The target is a phage gp6-like head-tail connector protein from Hyphomicrobiales, or possibly one domain of it.

Target sequence: MTVTLEEDAITLRGVCGVEEVEDLVGYMERRPDLPVDLGAATTIHTALWQALMVFKPVVSGTPASPFAAGQVLPALHSYLDENRGEQT

Starting binder, an antibody Fv: VH: QITLKESGPTLVKPTQTLTLTCSFSGFSANEKYVNVGWIRQPPGKALEWLALIFLKRDKPHTTSLKTRLTISKDTSKNQVVLTMTNMDPVDTATYYCARASFGSSIYRSAFDIWGQGTTVTVSS VL: ELVLTQPPSVSAAPGQKVTISCSGSSSNFEYFEVSWYQQLPGTAPKLLIYDNNKRPSGIPDRFSGSKSGTSATLGITGLQTGDEADYYCGTWDLVNIAYVFGGGTELTVL

Backbone model:
Amino acid sequence: MTVTLEEDAITLRGVCGVEEVEDLVGYMERRPDLPVDLGAATTIHTALWQALMVFKPVVSGTPASPFAAGQVLPALHSYLDENRGEQT
Amino acid sequence: QITLKESGPTLVKPTQTLTLTCSFSGFSANEKYVNVGWIRQPPGKALEWLALIFLKRDKPHTTSLKTRLTISKDTSKNQVVLTMTNMDPVDTATYYCARASFGSSIYRSAFDIWGQGTTVTVSS
Amino acid sequence: ELVLTQPPSVSAAPGQKVTISCSGSSSNFEYFEVSWYQQLPGTAPKLLIYDNNKRPSGIPDRFSGSKSGTSATLGITGLQTGDEADYYCGTWDLVNIAYVFGGGTELTVL
């Protein structure tokens, strides 16, 4: 399983495909208090990144892909920092 | 049946503010996987993305025209509204609204349903 | 600030195969999913391909998509005169948080 709800985090592991998006969204809705941990992920489909932008959870960890770690994750953190206080 | 329809003025003078409304049916303004975007196309030219709004959340998102654009929604009316200030003749285009989604059961990260478009001319 | 470059035009005879390329200006494009849109004369665009190579319901299998590296390709086999249209690639740029369309390709069937 690539997206799991764990006791202290929602965890993305390995190759996270688009088929996981409904599970990720469901977990974020049930446990908005939990961070989403990317530390065990290698690749993350665009739909999952978009879900993180929409739901604006706390995001932790660094995925293994240099592109995800170096380009997308910094852009996501910047987006979340600019937009978290605008959720209503 | 899922539909979107653009409405607003067809003629605007330079410096005026354009307001376009996207009215949609067949899906809800509170749909958690669905977004609405605005795309324009000047006569004989390419498609240009303008803005996207998340229907679950209220915050608009755009890059190239942020200083002139405001995008909002009216959940009770199933409408999305685009406002663009300081119109110029180069803004003459057909304006489309379109549905986008990121759900696995919908055509994700793509604009899957488009309105017919409305042509806006900016002229003195 | 990703730019998607397409050939301005392509042509082929009825029944033949044609391909339309979409090249990204940034290596980041390698990691983005590509969609393709058909715009028949005087009409709104219509989604043909999403997620690089998947067809929406109602799109015949003679339309296909592929992506390798910083290049994506739309393939059309069994070309028909009704396929004359402008074709656009598009992608969600996760780094700049914006949607980007290619410049478009005019397909002529002759």

The site is mostly helical and draws on three main stretches of the target: V18 to E29, which mixes valines with glutamates; T43 to K56, with polar residues beside a hydrophobic patch; and S65 to Y79, which includes the aromatic F67. Numbering runs sequentially along each chain and follows no antibody scheme.

All structures and binding effects here come from computation, not experiment. Each mutant makes one swap in the parent, meaning the best design so far, and is compared with it.

## Mutant 1: light-chain L94H

Light-chain L94, in CDR-L3, rests against target T46, W49 and V72. With histidine in its place, predicted affinity is much lower, and the parent stays. The mutant cannot be placed reliably on the target, so its contacts are unknown. A polar ring is probably a poor substitute for leucine in this largely nonpolar spot.

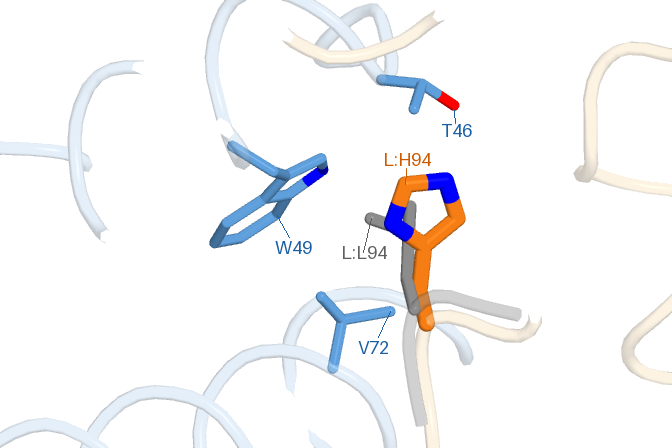
Light-chain L94H is laid onto the parent's pose, with the old side chain gray, the new one orange and target T46, W49 and V72 blue. Only one of the repeated predictions is pictured each time, with dashes for its possible hydrogen bonds; the text counts only contacts that most of the models share.

## Mutant 2: light-chain L94T

Threonine replaces the same leucine beside target T46, W49 and V72. Predicted affinity is again far lower, and leucine is kept. No dependable bound structure emerges. Threonine is shorter, branches near the backbone and carries a hydroxyl, so it may fail to fill the space that leucine occupies.

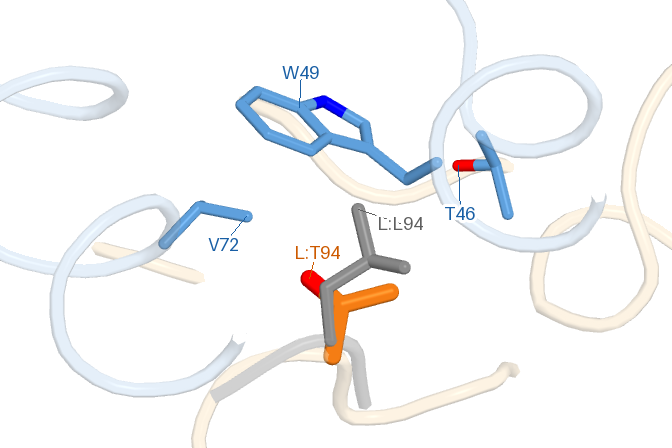
Light-chain L94T is overlaid on the parent's pose beside target T46, W49 and V72.

## Mutant 3: heavy-chain R57G

Heavy-chain R57, in CDR-H2, leans on target V54, and this swap removes its side chain. Predicted affinity is higher, so the mutant becomes the parent. Glycine has no lasting contact with the target, but heavy-chain K32 gains one with target F55. Less bulk, or glycine's freer backbone, may let the surrounding loops settle more comfortably.

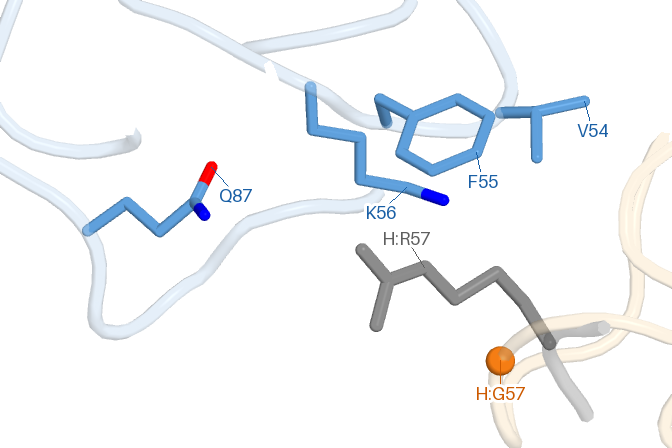
Heavy-chain R57G is shown with target V54, F55, K56 and Q87.

## Mutant 4: heavy-chain A100G

Heavy-chain A100, near the base of CDR-H3, makes no consistent contact with the target. Trimming it to glycine gives higher predicted affinity, and the swap is carried forward with heavy-chain R57G. Glycine does not engage the target either, so contacts cannot explain the gain. An indirect effect on loop shape is possible.

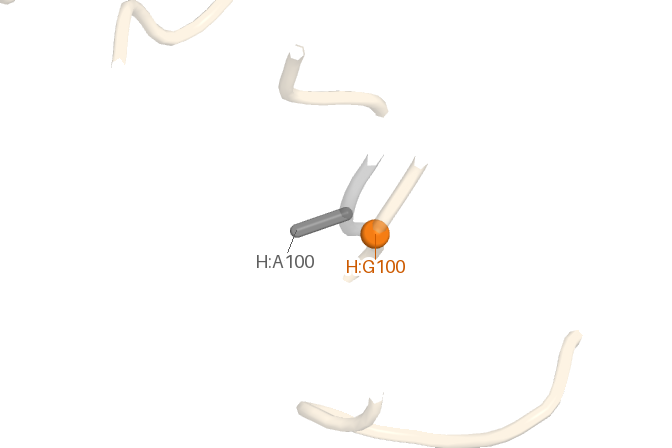
Heavy-chain A100G is shown with no target residue near enough to draw.

## Mutant 5: light-chain L94E

This swap puts glutamate where light-chain L94 meets target T46, W49 and V72. The mutant has much lower predicted affinity and is set aside. Its placement on the target is uncertain. Burying a charge against tryptophan and valine is likely costly, and the histidine and threonine results fit the same preference for a nonpolar side chain.

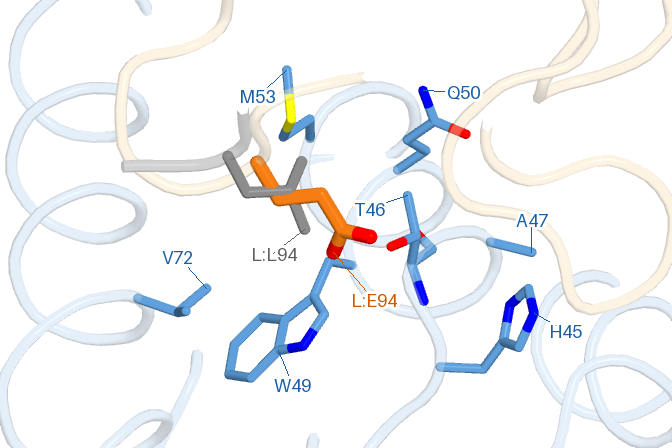
Light-chain L94E is laid onto the parent's pose among target residues including T46, W49, M53 and V72.

## Mutant 6: heavy-chain Y33H

Heavy-chain Y33, in CDR-H1, lies against target E22 and V25. Predicted affinity is lower with histidine, so tyrosine stays. The smaller ring only grazes target E22, and light-chain E33 loses its packing against target H45. The cost may reflect how histidine in particular sits here, since one swap cannot show that a large ring is required.

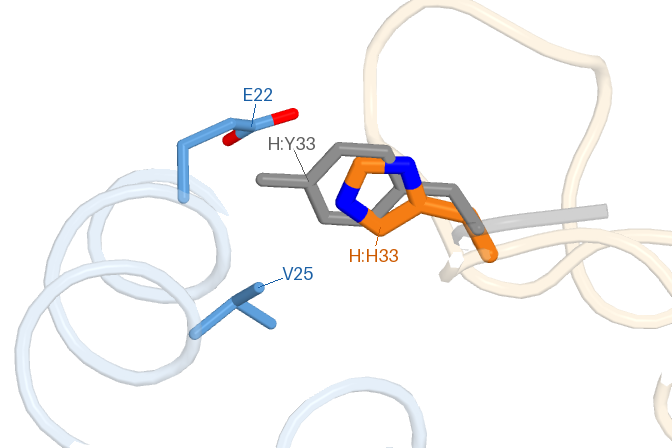
Heavy-chain Y33H appears beside target E22 and V25.

## Mutant 7: heavy-chain F102M

Methionine replaces heavy-chain F102, a CDR-H3 residue nestled among target V21, A47, Q50, A51 and V54. The result is lower predicted affinity, and the parent stands. Methionine keeps these contacts except the one with target V21, while heavy-chain K32 loses target F55. The broad, rigid ring probably bridges the two target helices better than a flexible chain does.

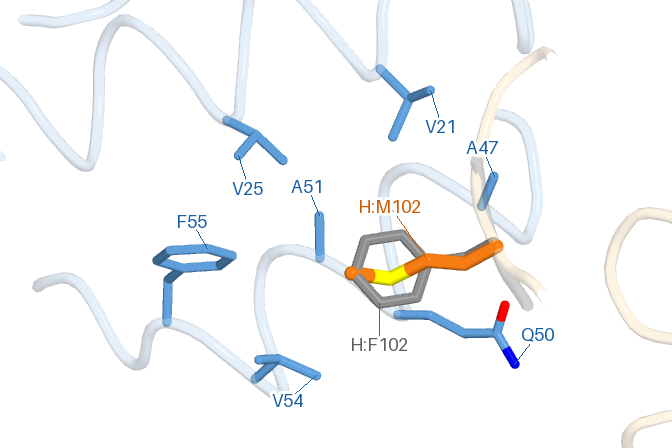
Heavy-chain F102M is surrounded by target residues including V21, A47, Q50, A51 and V54.

## Mutant 8: heavy-chain F54N

Heavy-chain F54, in CDR-H2, contacts target Q50 and V54 in this parent. Changing it to asparagine lowers predicted affinity, and the swap is dropped. Asparagine still reaches target V54 but no longer Q50. A small polar amide likely covers this partly hydrophobic surface less well than phenylalanine.

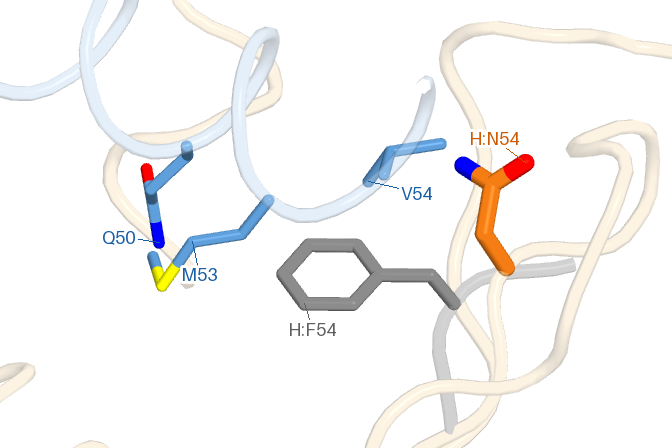
Heavy-chain F54N is shown with target Q50, M53 and V54.

## Mutant 9: light-chain N28T

Light-chain N28, in CDR-L1, sits against target F67. With threonine there, predicted affinity is about the same, and the parent is retained. Threonine also touches target F67, which may be why it is tolerated. Elsewhere, light-chain W92 loses target Q50 and light-chain L94 loses target V72, without evident net cost.

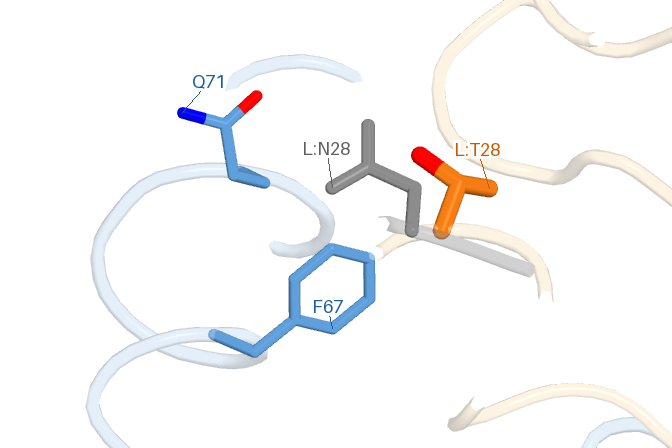
Light-chain N28T appears next to target F67 and Q71.

## Mutant 10: heavy-chain G103R

Heavy-chain G103, in CDR-H3, only brushes target V21 and E22. Swapping in arginine leaves predicted affinity essentially unchanged, so glycine remains. The new side chain lies against target E22 and forms a salt bridge with it. The cost of ordering a long side chain and stripping water from both charges may cancel that attraction.

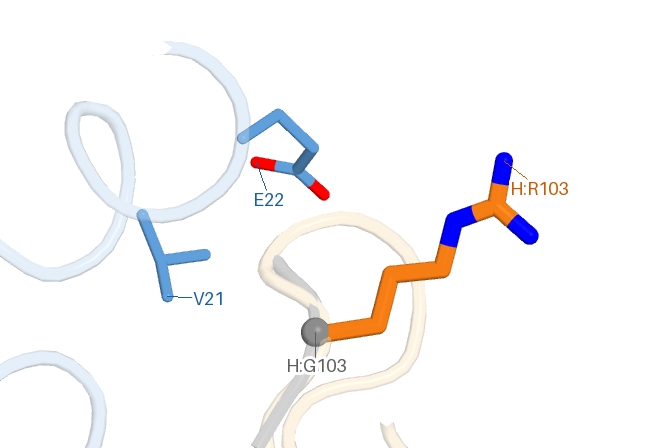
Heavy-chain G103R is drawn with target V21 and E22.

## Mutant 11: heavy-chain S104R

Heavy-chain S104, also in CDR-H3, touches target V18 and hydrogen-bonds to target E22 through both backbone and side chain. Predicted affinity is lower with arginine, and serine is kept. Arginine preserves the backbone bond, packs against target E22 and forms a salt bridge with it, but the hydroxyl's bond and the contact with target V18 are gone. The close fit of a small polar residue seems more useful here than a charge pair.

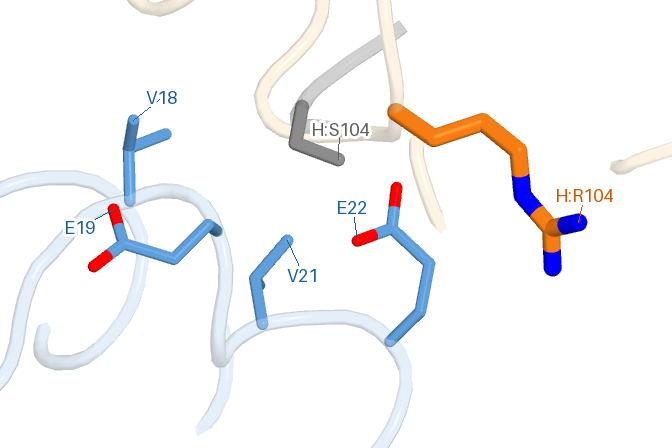
Heavy-chain S104R is shown near target V18, E19, V21 and E22.

## Mutant 12: heavy-chain K32V

Heavy-chain K32, in CDR-H1, runs along target V25, E29 and F55 and forms a salt bridge with E29. Valine makes no appreciable difference to predicted affinity and is not adopted. It keeps only the contact with target F55. The lysine's salt bridge thus appears to add little overall, as is common for charge pairs exposed to water.

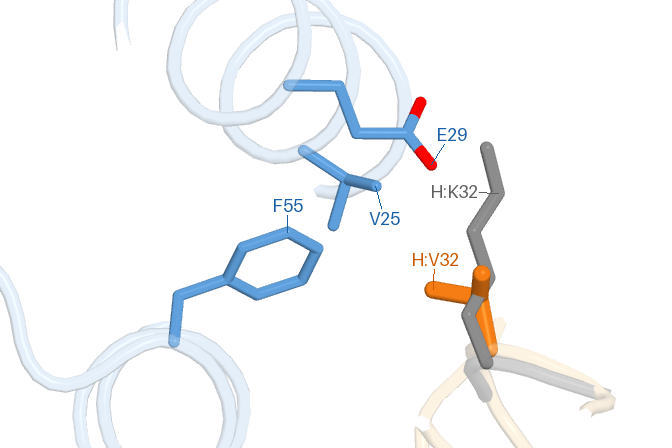
Heavy-chain K32V appears with target V25, E29 and F55.

## Mutant 13: heavy-chain P60I

Isoleucine replaces heavy-chain P60, a CDR-H2 residue with no persistent target contact. Predicted affinity is higher, and this mutant becomes the parent. Isoleucine just skims target Y79, while light-chain L94 loses its contact with target V72. So faint a new contact hardly explains the gain, and relief of proline's backbone constraint may contribute.

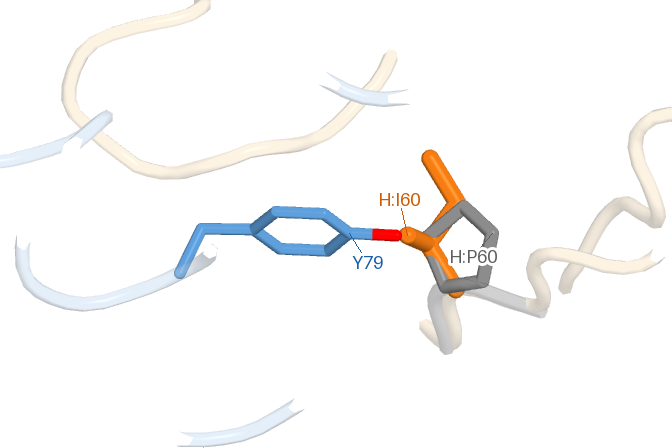
Heavy-chain P60I is shown beside target Y79.

## Mutant 14: light-chain E33I

Light-chain E33, in CDR-L1, hydrogen-bonds to target H45 and T46 and rests on that histidine. The isoleucine mutant has about the same predicted affinity, so the parent stays. Isoleucine gives up the bonds and packs against target T46. Meanwhile, heavy-chain I60 settles onto target Y79, heavy-chain S109 hydrogen-bonds to target Q50, and light-chain W92 meets target M53. These gains may offset the loss.

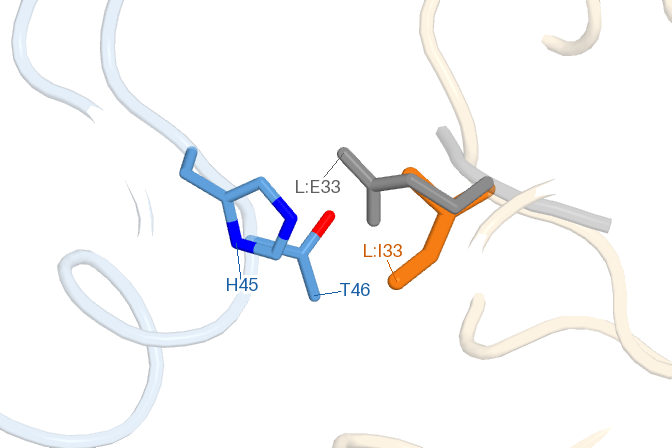
Light-chain E33I is drawn with target H45 and T46.

## Mutant 15: heavy-chain Y33T

Heavy-chain Y33, still against target E22 and V25, becomes threonine. Predicted affinity holds roughly level, and tyrosine is retained. Threonine makes only glancing contact with target V25, heavy-chain K32 loses that same residue, and light-chain E33 loses its hydrogen bond to target H45. A ring therefore seems dispensable. The contacts do not explain why threonine is tolerated when histidine, in an earlier parent, is not.

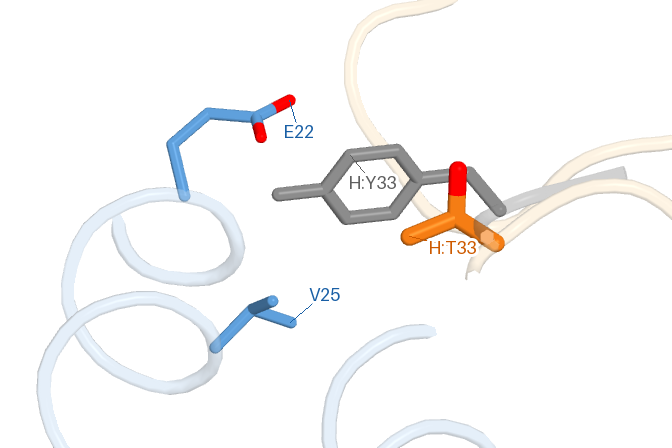
Heavy-chain Y33T appears alongside target E22 and V25.

## Mutant 16: heavy-chain F54E

In this parent, heavy-chain F54 rests on target V54. With glutamate, predicted affinity is far lower, and phenylalanine stays. Glutamate still touches target V54, while light-chain L94 regains target V72 and light-chain E33 loses its hydrogen bond to target H45. The likely problem is a charge held against a nonpolar surface, in line with the milder penalty for neutral asparagine.

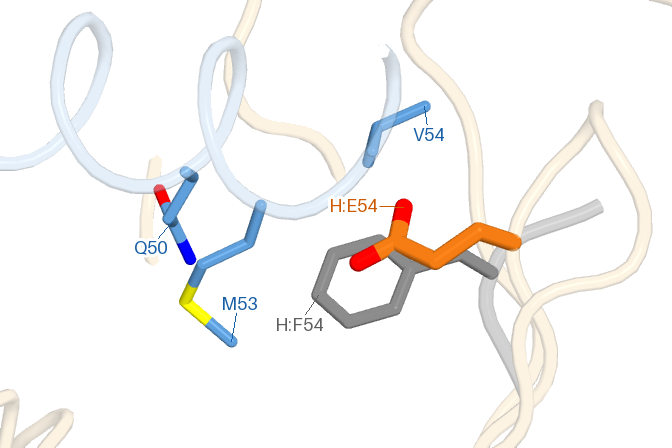
Heavy-chain F54E is shown facing target Q50, M53 and V54.

## Mutant 17: heavy-chain G57V

The glycine carried forward at heavy-chain position 57 has no stable target contact. Replacing it with valine gives much lower predicted affinity, so glycine is kept. Valine presses on target V54 and F55, but heavy-chain K56 loses target V54. Farther away, light-chain N28 gains a hydrogen bond to target Q71, light-chain L94 regains target V72, and light-chain E33 loses its bond to target H45. Since glycine outranks both arginine and valine, this loop may need room or a backbone shape that side chains disfavor.

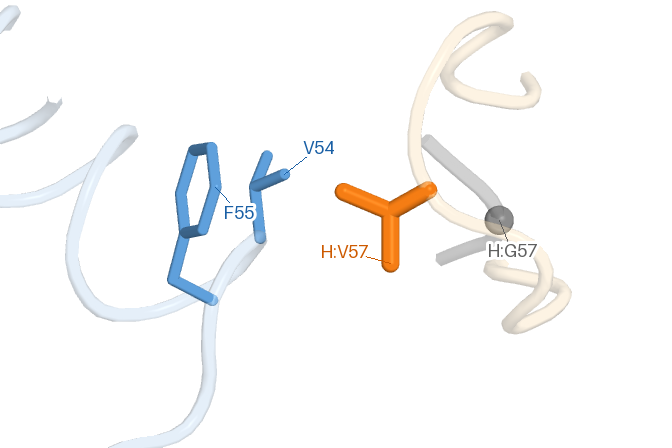
Heavy-chain G57V is shown with target V54 and F55, with the parent laid onto the mutant's pose.

## Mutant 18: heavy-chain R108E

Heavy-chain R108, in CDR-H3, lies against target V18, and glutamate reverses its charge. Predicted affinity is little changed, and the parent stands. Glutamate touches target V18 too, suggesting that the contact relies on the side chain's carbon stem and not on the sign of its charge.

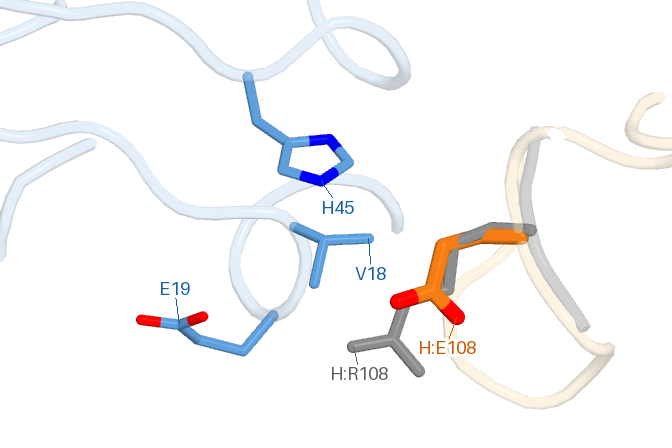
Heavy-chain R108E is drawn with target V18, E19 and H45.

## The resulting design

The best design of the series carries heavy-chain R57G, P60I and A100G, with the light chain unchanged. Its predicted affinity is much higher than that of the starting binder, and its interface is modelled with confidence.

Final sequence: VH: QITLKESGPTLVKPTQTLTLTCSFSGFSANEKYVNVGWIRQPPGKALEWLALIFLKGDKIHTTSLKTRLTISKDTSKNQVVLTMTNMDPVDTATYYCARGSFGSSIYRSAFDIWGQGTTVTVSS VL: ELVLTQPPSVSAAPGQKVTISCSGSSSNFEYFEVSWYQQLPGTAPKLLIYDNNKRPSGIPDRFSGSKSGTSATLGITGLQTGDEADYYCGTWDLVNIAYVFGGGTELTVL

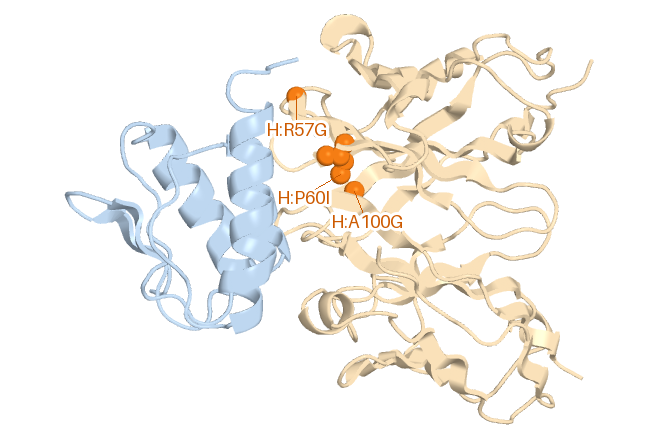
The whole final complex shows the target in pale blue and the binder in pale orange, with side chains that differ from the start as orange spheres.

## What the target wants

The predictions favor hydrophobic side chains along the target surface from T46 to V54. Light-chain L94 sits against target T46 and W49, heavy-chain F54 covers target V54, and heavy-chain F102 reaches from this helix to target V21. Beside them, a small hydrogen-bonding residue, heavy-chain S104, suits target E22. In the final model, light-chain Y31, F32 and V95 also gather around target F67, although no mutant tests them.

The predictions also favor glycine at heavy-chain positions 57 and 100, and isoleucine over proline at heavy-chain position 60. None of these makes a firm target contact in the final design, so their benefit probably comes through loop shape. There is more latitude at heavy-chain positions 32, 103 and 108 and light-chain positions 28 and 33, each of which tolerates the one swap tried. Heavy-chain position 33 accepts threonine but fares worse with histidine.

For high predicted affinity, the main things to avoid are polar or charged residues at light-chain position 94 and heavy-chain position 54, and added bulk at heavy-chain position 57. Methionine is a poorer choice than phenylalanine at heavy-chain position 102. An added salt bridge is not enough on its own: neither arginine that pairs with target E22 raises predicted affinity.